# Shaping a helical minibinder against a BrnT family toxin

Our starting design is a helical minibinder of 87 residues, which lays its first helix across a BrnT family toxin from Aphanothecaceae. Nothing here has been tested at the bench: the structures and all effects on binding are computed predictions.

The target sequence: MQIGYDPQKNQKNIVERGLPFDNVIFLNWEQALIRIDDRKDYGEVRYNAFAIGEDGKAYSVTFTIRGDVVWIISFRRARDKERRLYEQRS

The starting binder: MSEEEIKKLVEKIKRHNMVIDIFSKAIENAGDDPEEIKKFFKKQQKYFVRKLRKLLKKNGLSIKDWEKLVKEGIISKNVFNLLKEEQ

Backbone model:
């Protein structure tokens, strides 16, 4: 298994956003902008990713790496600020 | 192969692709990280490339099929290139 997550957080995200965490596999990870999430000390290295989905929409994913598992912390539509940062890097 | 079985295979391929591309980005972004962390990311990338190659071969998918997977967006160009490196 390459993807893990808290099942309760996944269910909450389905109910509140309609976004099962498993759907992160449909994002374009090759073209993703990934950076360290340094908003606070989480006790582990966390990453924020901005990526375009197969639907052409922009998404934001927070994750960490635990051994051989990508652990999904959050998955949502991207904000305008994140989109502008992505566009500046090209 | 049933439609459901094909869908599950595609999702499994996409999971491998996602993880490989994440480790590729981690290697790319590892500038200030300790050398052990960089080696760990490279080991993980190679491991998942090998697992994906085995999955594709087990299901009878050759390099011509890998090209179709790239065109359909199931695997990235980066992952395609990594799969080819050990031919």
């Amino acid at each position: 298994m390459q993807i893990g997550y808290d099942p309760q957080k996944n269910q909450k995200n389905i109910v509140e956003r309609g976004l099962p965490f498993d759907n992160v596999i449909f994002l374009n990870w090759e073209q993703a902008l990934i950076r360290i999430d340094d908003r606070k000390d989480y006790g582990e290295v966390r990453y924020n990713a901005f990526a375009i989905g197969e639907d052409g929409k922009a998404y934001s994913v927070t994750f960490t790496i635990r051994g051989d598992v990508v652990w999904i912390i959050s998955f949502r539509r991207a904000r305008d600020k994140e989109r502008r940062l992505y566009e500046q890097r090209s | 192969m049933s439609e459901e079985e094909i869908k599950k295979l595609v999702e499994k391929i996409k999971r491998h692709n996602m993880v490989i591309d994440i480790f590729s980005k981690a290697i790319e972004n590892a500038g200030d990280d300790p050398e052990e962390i960089k080696k760990f990311f490279k080991k993980q990338q190679k491991y998942f490339v090998r697992k994906l190659r085995k999955l594709l071969k087990k299901n009878g998918l050759s390099i011509k099929d890998w090209e179709k997977l790239v065109k359909e967006g199931i695997i990235s160009k980066n992952v395609f290139n990594l799969l080819k490196e050990e031919q």

From that first helix, Met18, Ile22 and Phe23 rest on a hydrophobic target surface that includes Trp29, Phe63, Ile65 and Val70. Further along, the binder's Lys25 and Asn29 hydrogen-bond to the target backbone, while its second and fourth helices touch target loops. Each trial modifies the best design so far, which we call the reference.

## Trial 1: K14Y/H16Y/A26L

We begin in the first helix. Lys14 lies against target Ile25 and Phe26 and forms a salt bridge with Glu54, while His16 and Ala26 have no steady partner. The combination is predicted to be strongly beneficial and becomes the reference.

Tyr14 gives up the salt bridge but keeps the hydrophobic neighbours. Tyr16 hydrogen-bonds to target Gln2, and Leu26 reaches target Tyr47. Larger side chains probably cover more surface, though we cannot divide the credit among them.

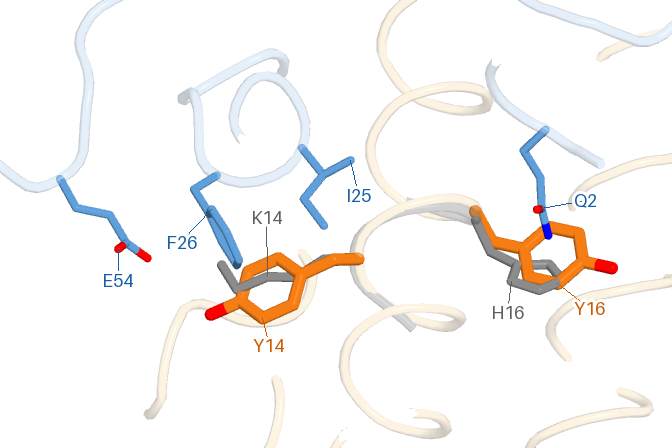
K14Y and H16Y beside target Gln2, Ile25, Phe26 and Glu54, with old side chains gray, new ones orange and target residues blue. Only one of the repeated predictions is pictured each time, with dashes for its possible hydrogen bonds; the text follows the consensus of the predictions, so the two can differ.

## Trial 2: Y14Q/D21E/K25E

Tyr14 covers target Ile25 and Phe26, while Asp21 and Lys25 both hydrogen-bond to the backbone of target Glu30. Replacing all three is predicted to be strongly deleterious.

Gln14 finds no lasting contact, and neither glutamate keeps the backbone bond. Lost packing may contribute, as may the added negative charge near Glu30.

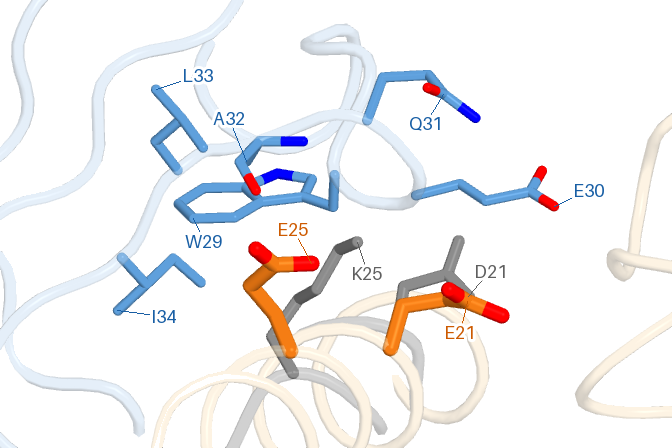
K25E and D21E along target Trp29 to Ile34.

## Trial 3: I22L

Ile22 nestles among target Trp29, Ile34, Phe63 and Val70. Its isomer, leucine, is predicted to be strongly deleterious.

The model cannot place this binder with confidence, so we have no new contacts to read. Perhaps the site needs isoleucine's branching close to the backbone.

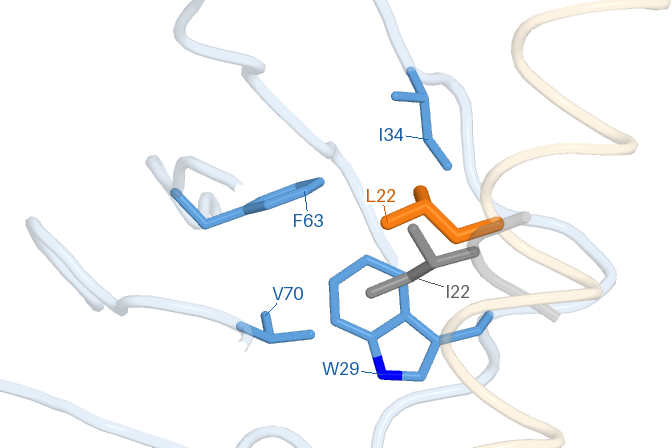
I22L with target Trp29, Ile34, Phe63 and Val70.

## Trial 4: Y14A/Y16W/K25E

These substitutions replace the tyrosines touching target Ile25, Phe26 and Gln2, and the lysine bonded to Glu30. The predicted effect is strongly deleterious.

Again, no reliable pose emerges. As in trial 2, the ring at 14 is gone and the charge at 25 is reversed, which makes both suspects.

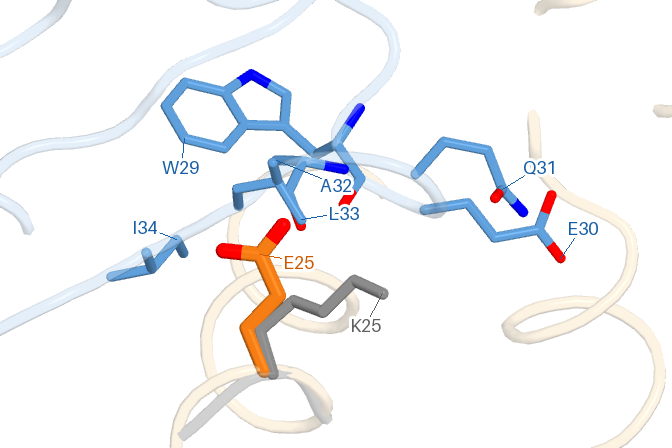
K25E laid onto the earlier design's pose, beside target Trp29 to Ile34.

## Trial 5: E11F

Glu11 only grazes target Ile25. Phenylalanine here is predicted to be deleterious.

The new ring does meet target Phe26, so the contacts don't explain the result. An extra hydrophobic contact is no guarantee of improvement.

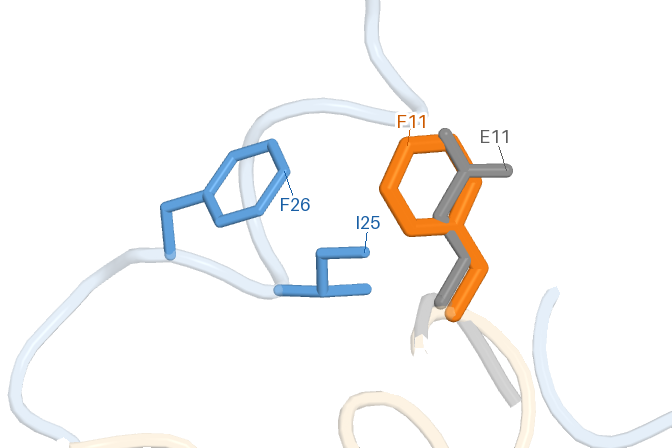
E11F near target Ile25 and Phe26.

## Trial 6: F48H

In the second helix, Phe48 leans on Asp68 in a target loop. Histidine is predicted to be beneficial, and we carry it forward.

His48 keeps that contact and adds a hydrogen bond to the Asp68 backbone. The binder's Gln44 and Tyr47 now touch Asp68 too. A polar ring plausibly suits this acidic loop better.

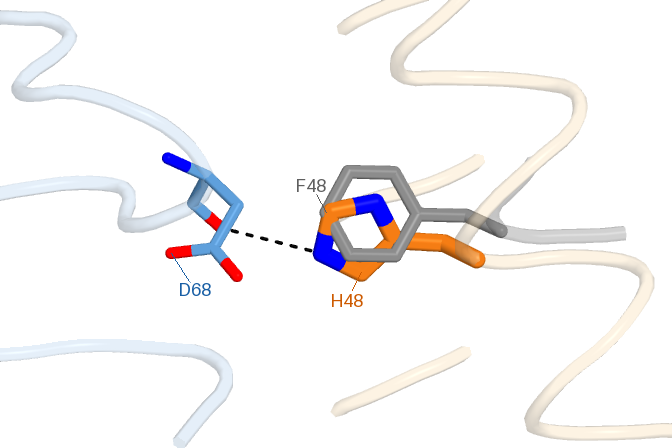
F48H beside target Asp68.

## Trial 7: N78S

Asn78, in the fourth helix, touches target Glu30 and hydrogen-bonds to it through its own backbone. The change to serine is predicted to be neutral, so the reference stands.

Both interactions survive, as we might expect when the bond comes from the main chain.

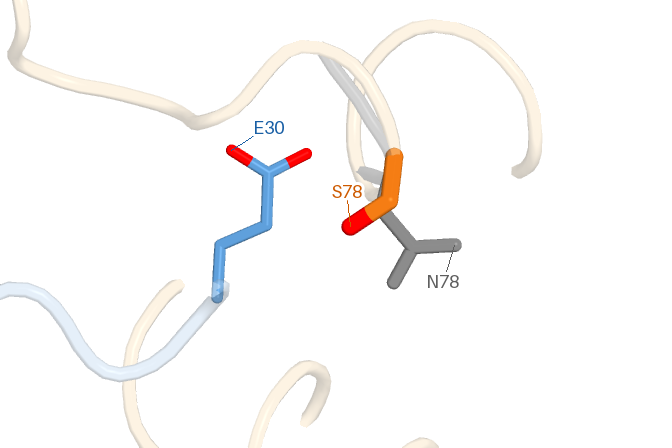
N78S beside target Glu30.

## Trial 8: E11M/M18Y/F40T

Glu11 skims target Ile25, Met18 sits among Ile3, Val24, Ile25 and Trp29, and Phe40 contacts Ile65. Together, the substitutions are predicted to be strongly deleterious.

Met11 reaches target Phe26, Tyr18 bonds to the Gln2 backbone but leaves Val24, and Thr40 loses Ile65. A rigid ring may fit worse than flexible methionine, but this trial cannot isolate that.

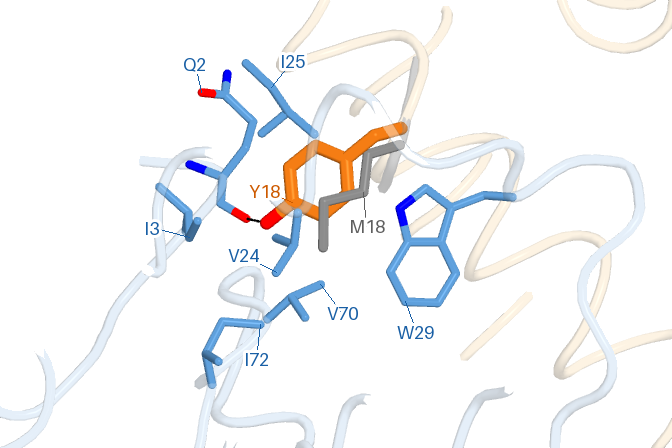
M18Y among target Gln2, Ile3, Val24, Ile25, Trp29, Val70 and Ile72.

## Trial 9: Y16Q/K25V/N78H

Tyr16 hydrogen-bonds to target Gln2, and both Lys25 and Asn78 to Glu30. This set is predicted to be strongly deleterious.

All those bonds disappear. Gln16 still touches Gln2, Val25 retains only Ile34, and His78 brushes Glu30. The loss of polar anchors at both sites is a likely cause.

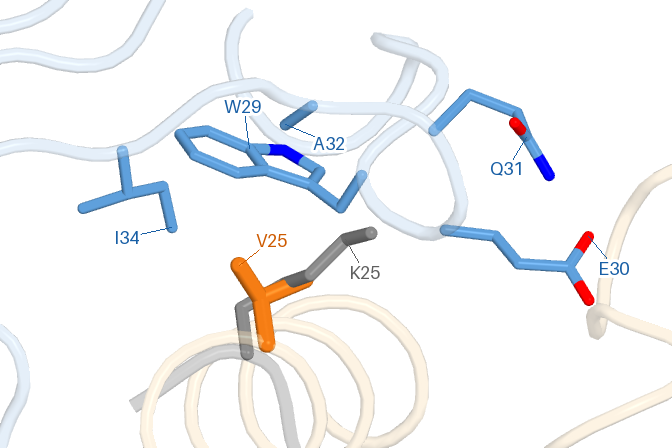
K25V along target Trp29 to Ala32 and Ile34.

## Trial 10: F41L

Phe41, in the second helix, makes only glancing contact with target Tyr47. For leucine, the prediction is deleterious.

Leu41 has no steady target contact, and the distant bond from Tyr16 to target Gln2 is lost. Phe41 may help support the binder's own fold.

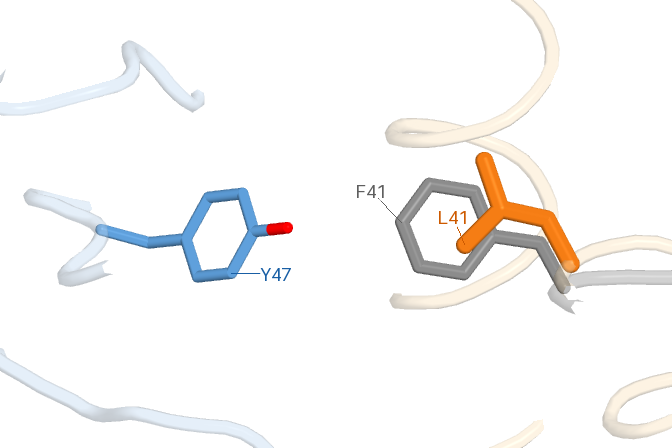
F41L near target Tyr47.

## Trial 11: K12R/Y16D/K25L

Lys12 lightly touches target Gln2, Tyr16 bonds to it, and Lys25 bonds to the Glu30 backbone. The trio is predicted to be deleterious.

Arg12 has no stable partner, and Asp16 keeps the hydrogen bond without the packing. Leu25 holds only target Ile34, whose backbone bond with Asn29 also goes. Leucine cannot offer lysine's amino group, which may be part of the cost.

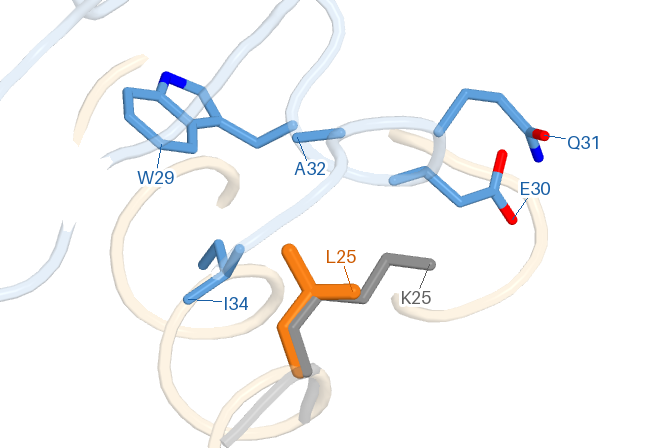
K25L along target Trp29 to Ala32 and Ile34.

## Trial 12: Q44K

Gln44, a turn away from His48, rests against target Asp68. Lysine is predicted to be beneficial and joins the reference.

Lys44 forms a salt bridge with Asp68 and hydrogen-bonds to the target's Gly67 backbone. A long, positive side chain seems well matched to this loop. Elsewhere, Arg15 gains a bond to target Gln2, although Leu26 and Phe40 lose touch with Ile65.

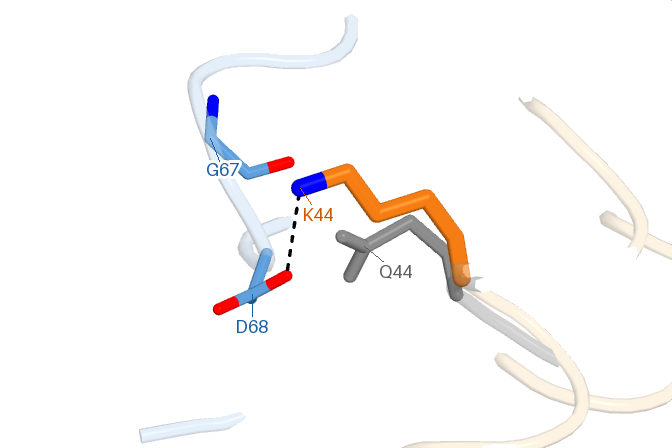
Q44K with target Gly67 and Asp68.

## Trial 13: L26M/F41L/N78Q

Leu26 contacts target Tyr47, Phe41 grazes Tyr47 and Ile65, and Asn78 holds Glu30. The predicted outcome is strongly deleterious.

The binder shifts position. Met26 extends to target Ile34 and Arg35, and Leu41 meets Ile36, but Gln78 releases Glu30 and Tyr14 leaves Ile25 and Phe26. The new contacts apparently fail to replace the old. F41L was unfavourable alone and may contribute here.

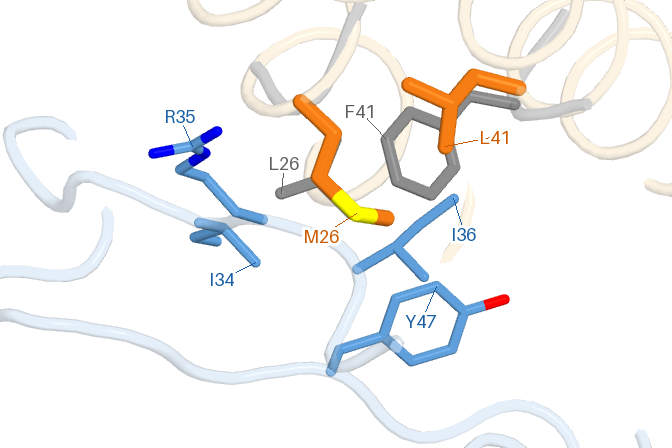
L26M and F41L, with the old binder laid onto the new pose, near target Ile34, Arg35, Ile36 and Tyr47.

## Trial 14: D21A

Asp21 touches target Trp29 and bonds to the Glu30 backbone. Alanine is predicted to be neutral and is not kept.

Ala21 retains only Trp29. Asn78 lets go of target Glu30, while Ser76 gains a bond to it, possibly compensating. Asp21's own bond looks dispensable.

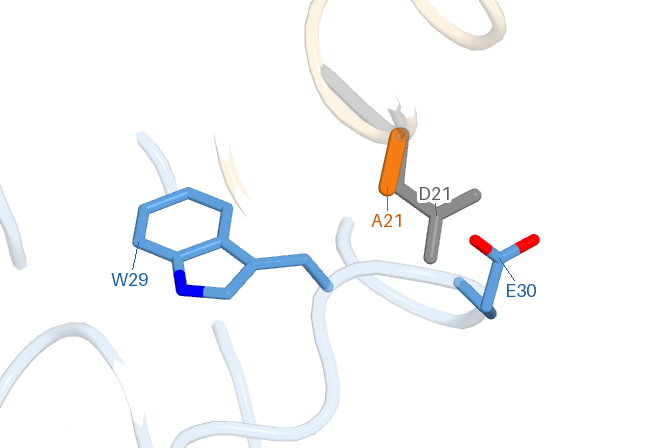
D21A beside target Trp29 and Glu30.

## Trial 15: I22L

We revisit Ile22, still among target Trp29, Ile34, Phe63 and Val70, now with Lys44 and His48 in the binder. Once more, leucine is predicted to be strongly deleterious.

This time we have a pose. Leu22 misses Ile34, and both Asp21 and Lys25 lose their bonds to target Glu30. The altered branching probably disturbs how the helix sits.

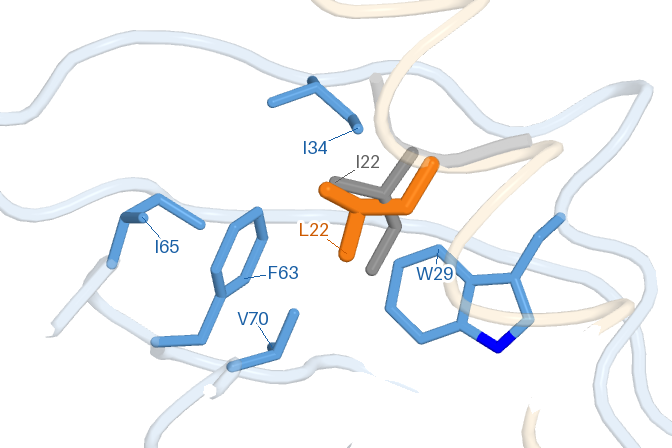
I22L with target Trp29, Ile34, Phe63, Ile65 and Val70.

## Trial 16: K12N

Lys12 sits at the edge of the interface, just reaching target Gln2. With asparagine the prediction is neutral, leaving the reference unchanged.

Asn12 gains a hydrogen bond to Gln2 as Arg15 loses its own, which looks like an even trade.

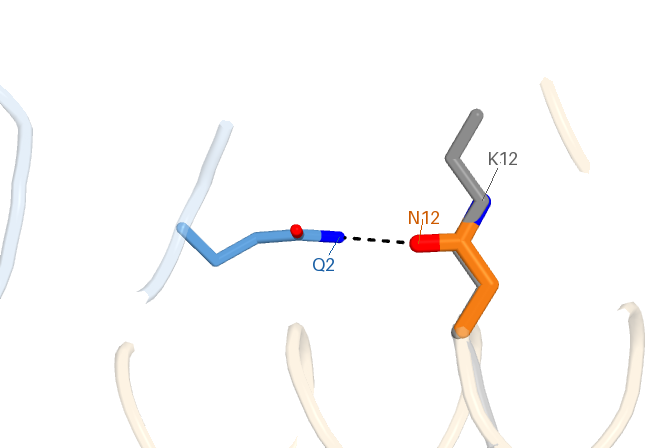
K12N beside target Gln2.

## Trial 17: F23L

Phe23 lies against Ile65 on a target strand. Shrinking it to leucine is predicted to be strongly deleterious.

Leu23 no longer holds Ile65, and nearby Val19 loses target Val70. The ring's reach seems necessary to fill this part of the interface.

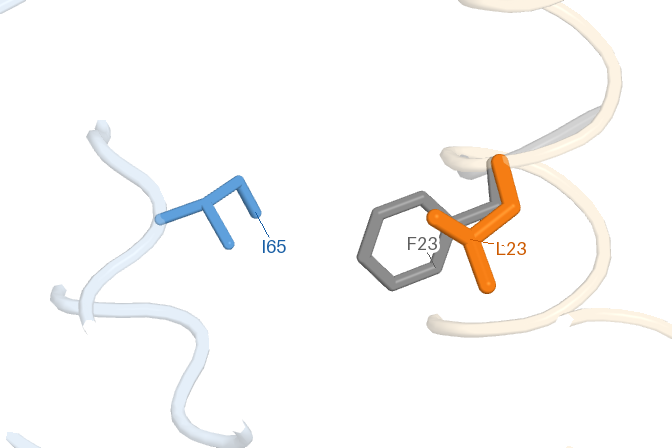
F23L near target Ile65.

## The resulting design

The best design comes from trial 12 and carries K14Y/H16Y/A26L/Q44K/F48H. Its interface is modelled with confidence, and it is predicted to be a large improvement on the start.

Its sequence: MSEEEIKKLVEKIYRYNMVIDIFSKLIENAGDDPEEIKKFFKKKQKYHVRKLRKLLKKNGLSIKDWEKLVKEGIISKNVFNLLKEEQ

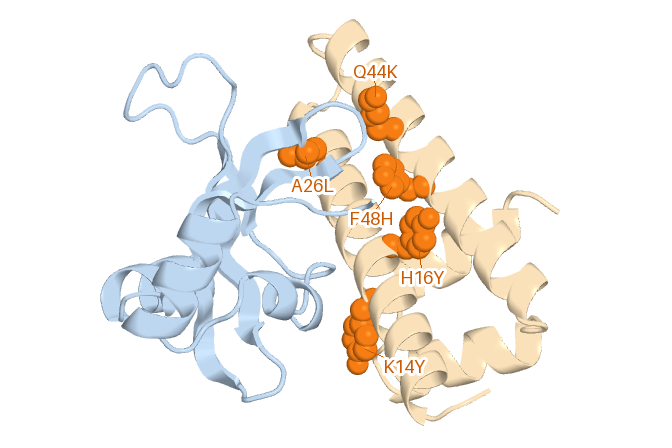
The final complex, with the target pale blue, the binder pale orange and side chains that differ from the start as orange spheres.

## What this target wants

The predictions favor a closely fitted hydrophobic centre, with binder Ile22 against target Trp29, Ile34, Phe63 and Val70, and Phe23 on Ile65. Around it they favor Met18, Tyr14, Tyr16 and Leu26, although these were changed only in combinations.

At the target's Gly67–Asp68 loop, they favor polar partners: a positive lysine at binder position 44 and a hydrogen-bonding histidine at 48. Lysine at 25, bonded to the target's Glu30 backbone, also looks worth keeping, since every variant replacing it fared worse, though always alongside other substitutions.

The binder tolerates asparagine at 12, alanine at 21 and serine at 78, with no predicted gain. Avoid leucine at 22, 23 or 41 and phenylalanine at 11: on this surface, the predictions favor a particular shape over hydrophobicity alone.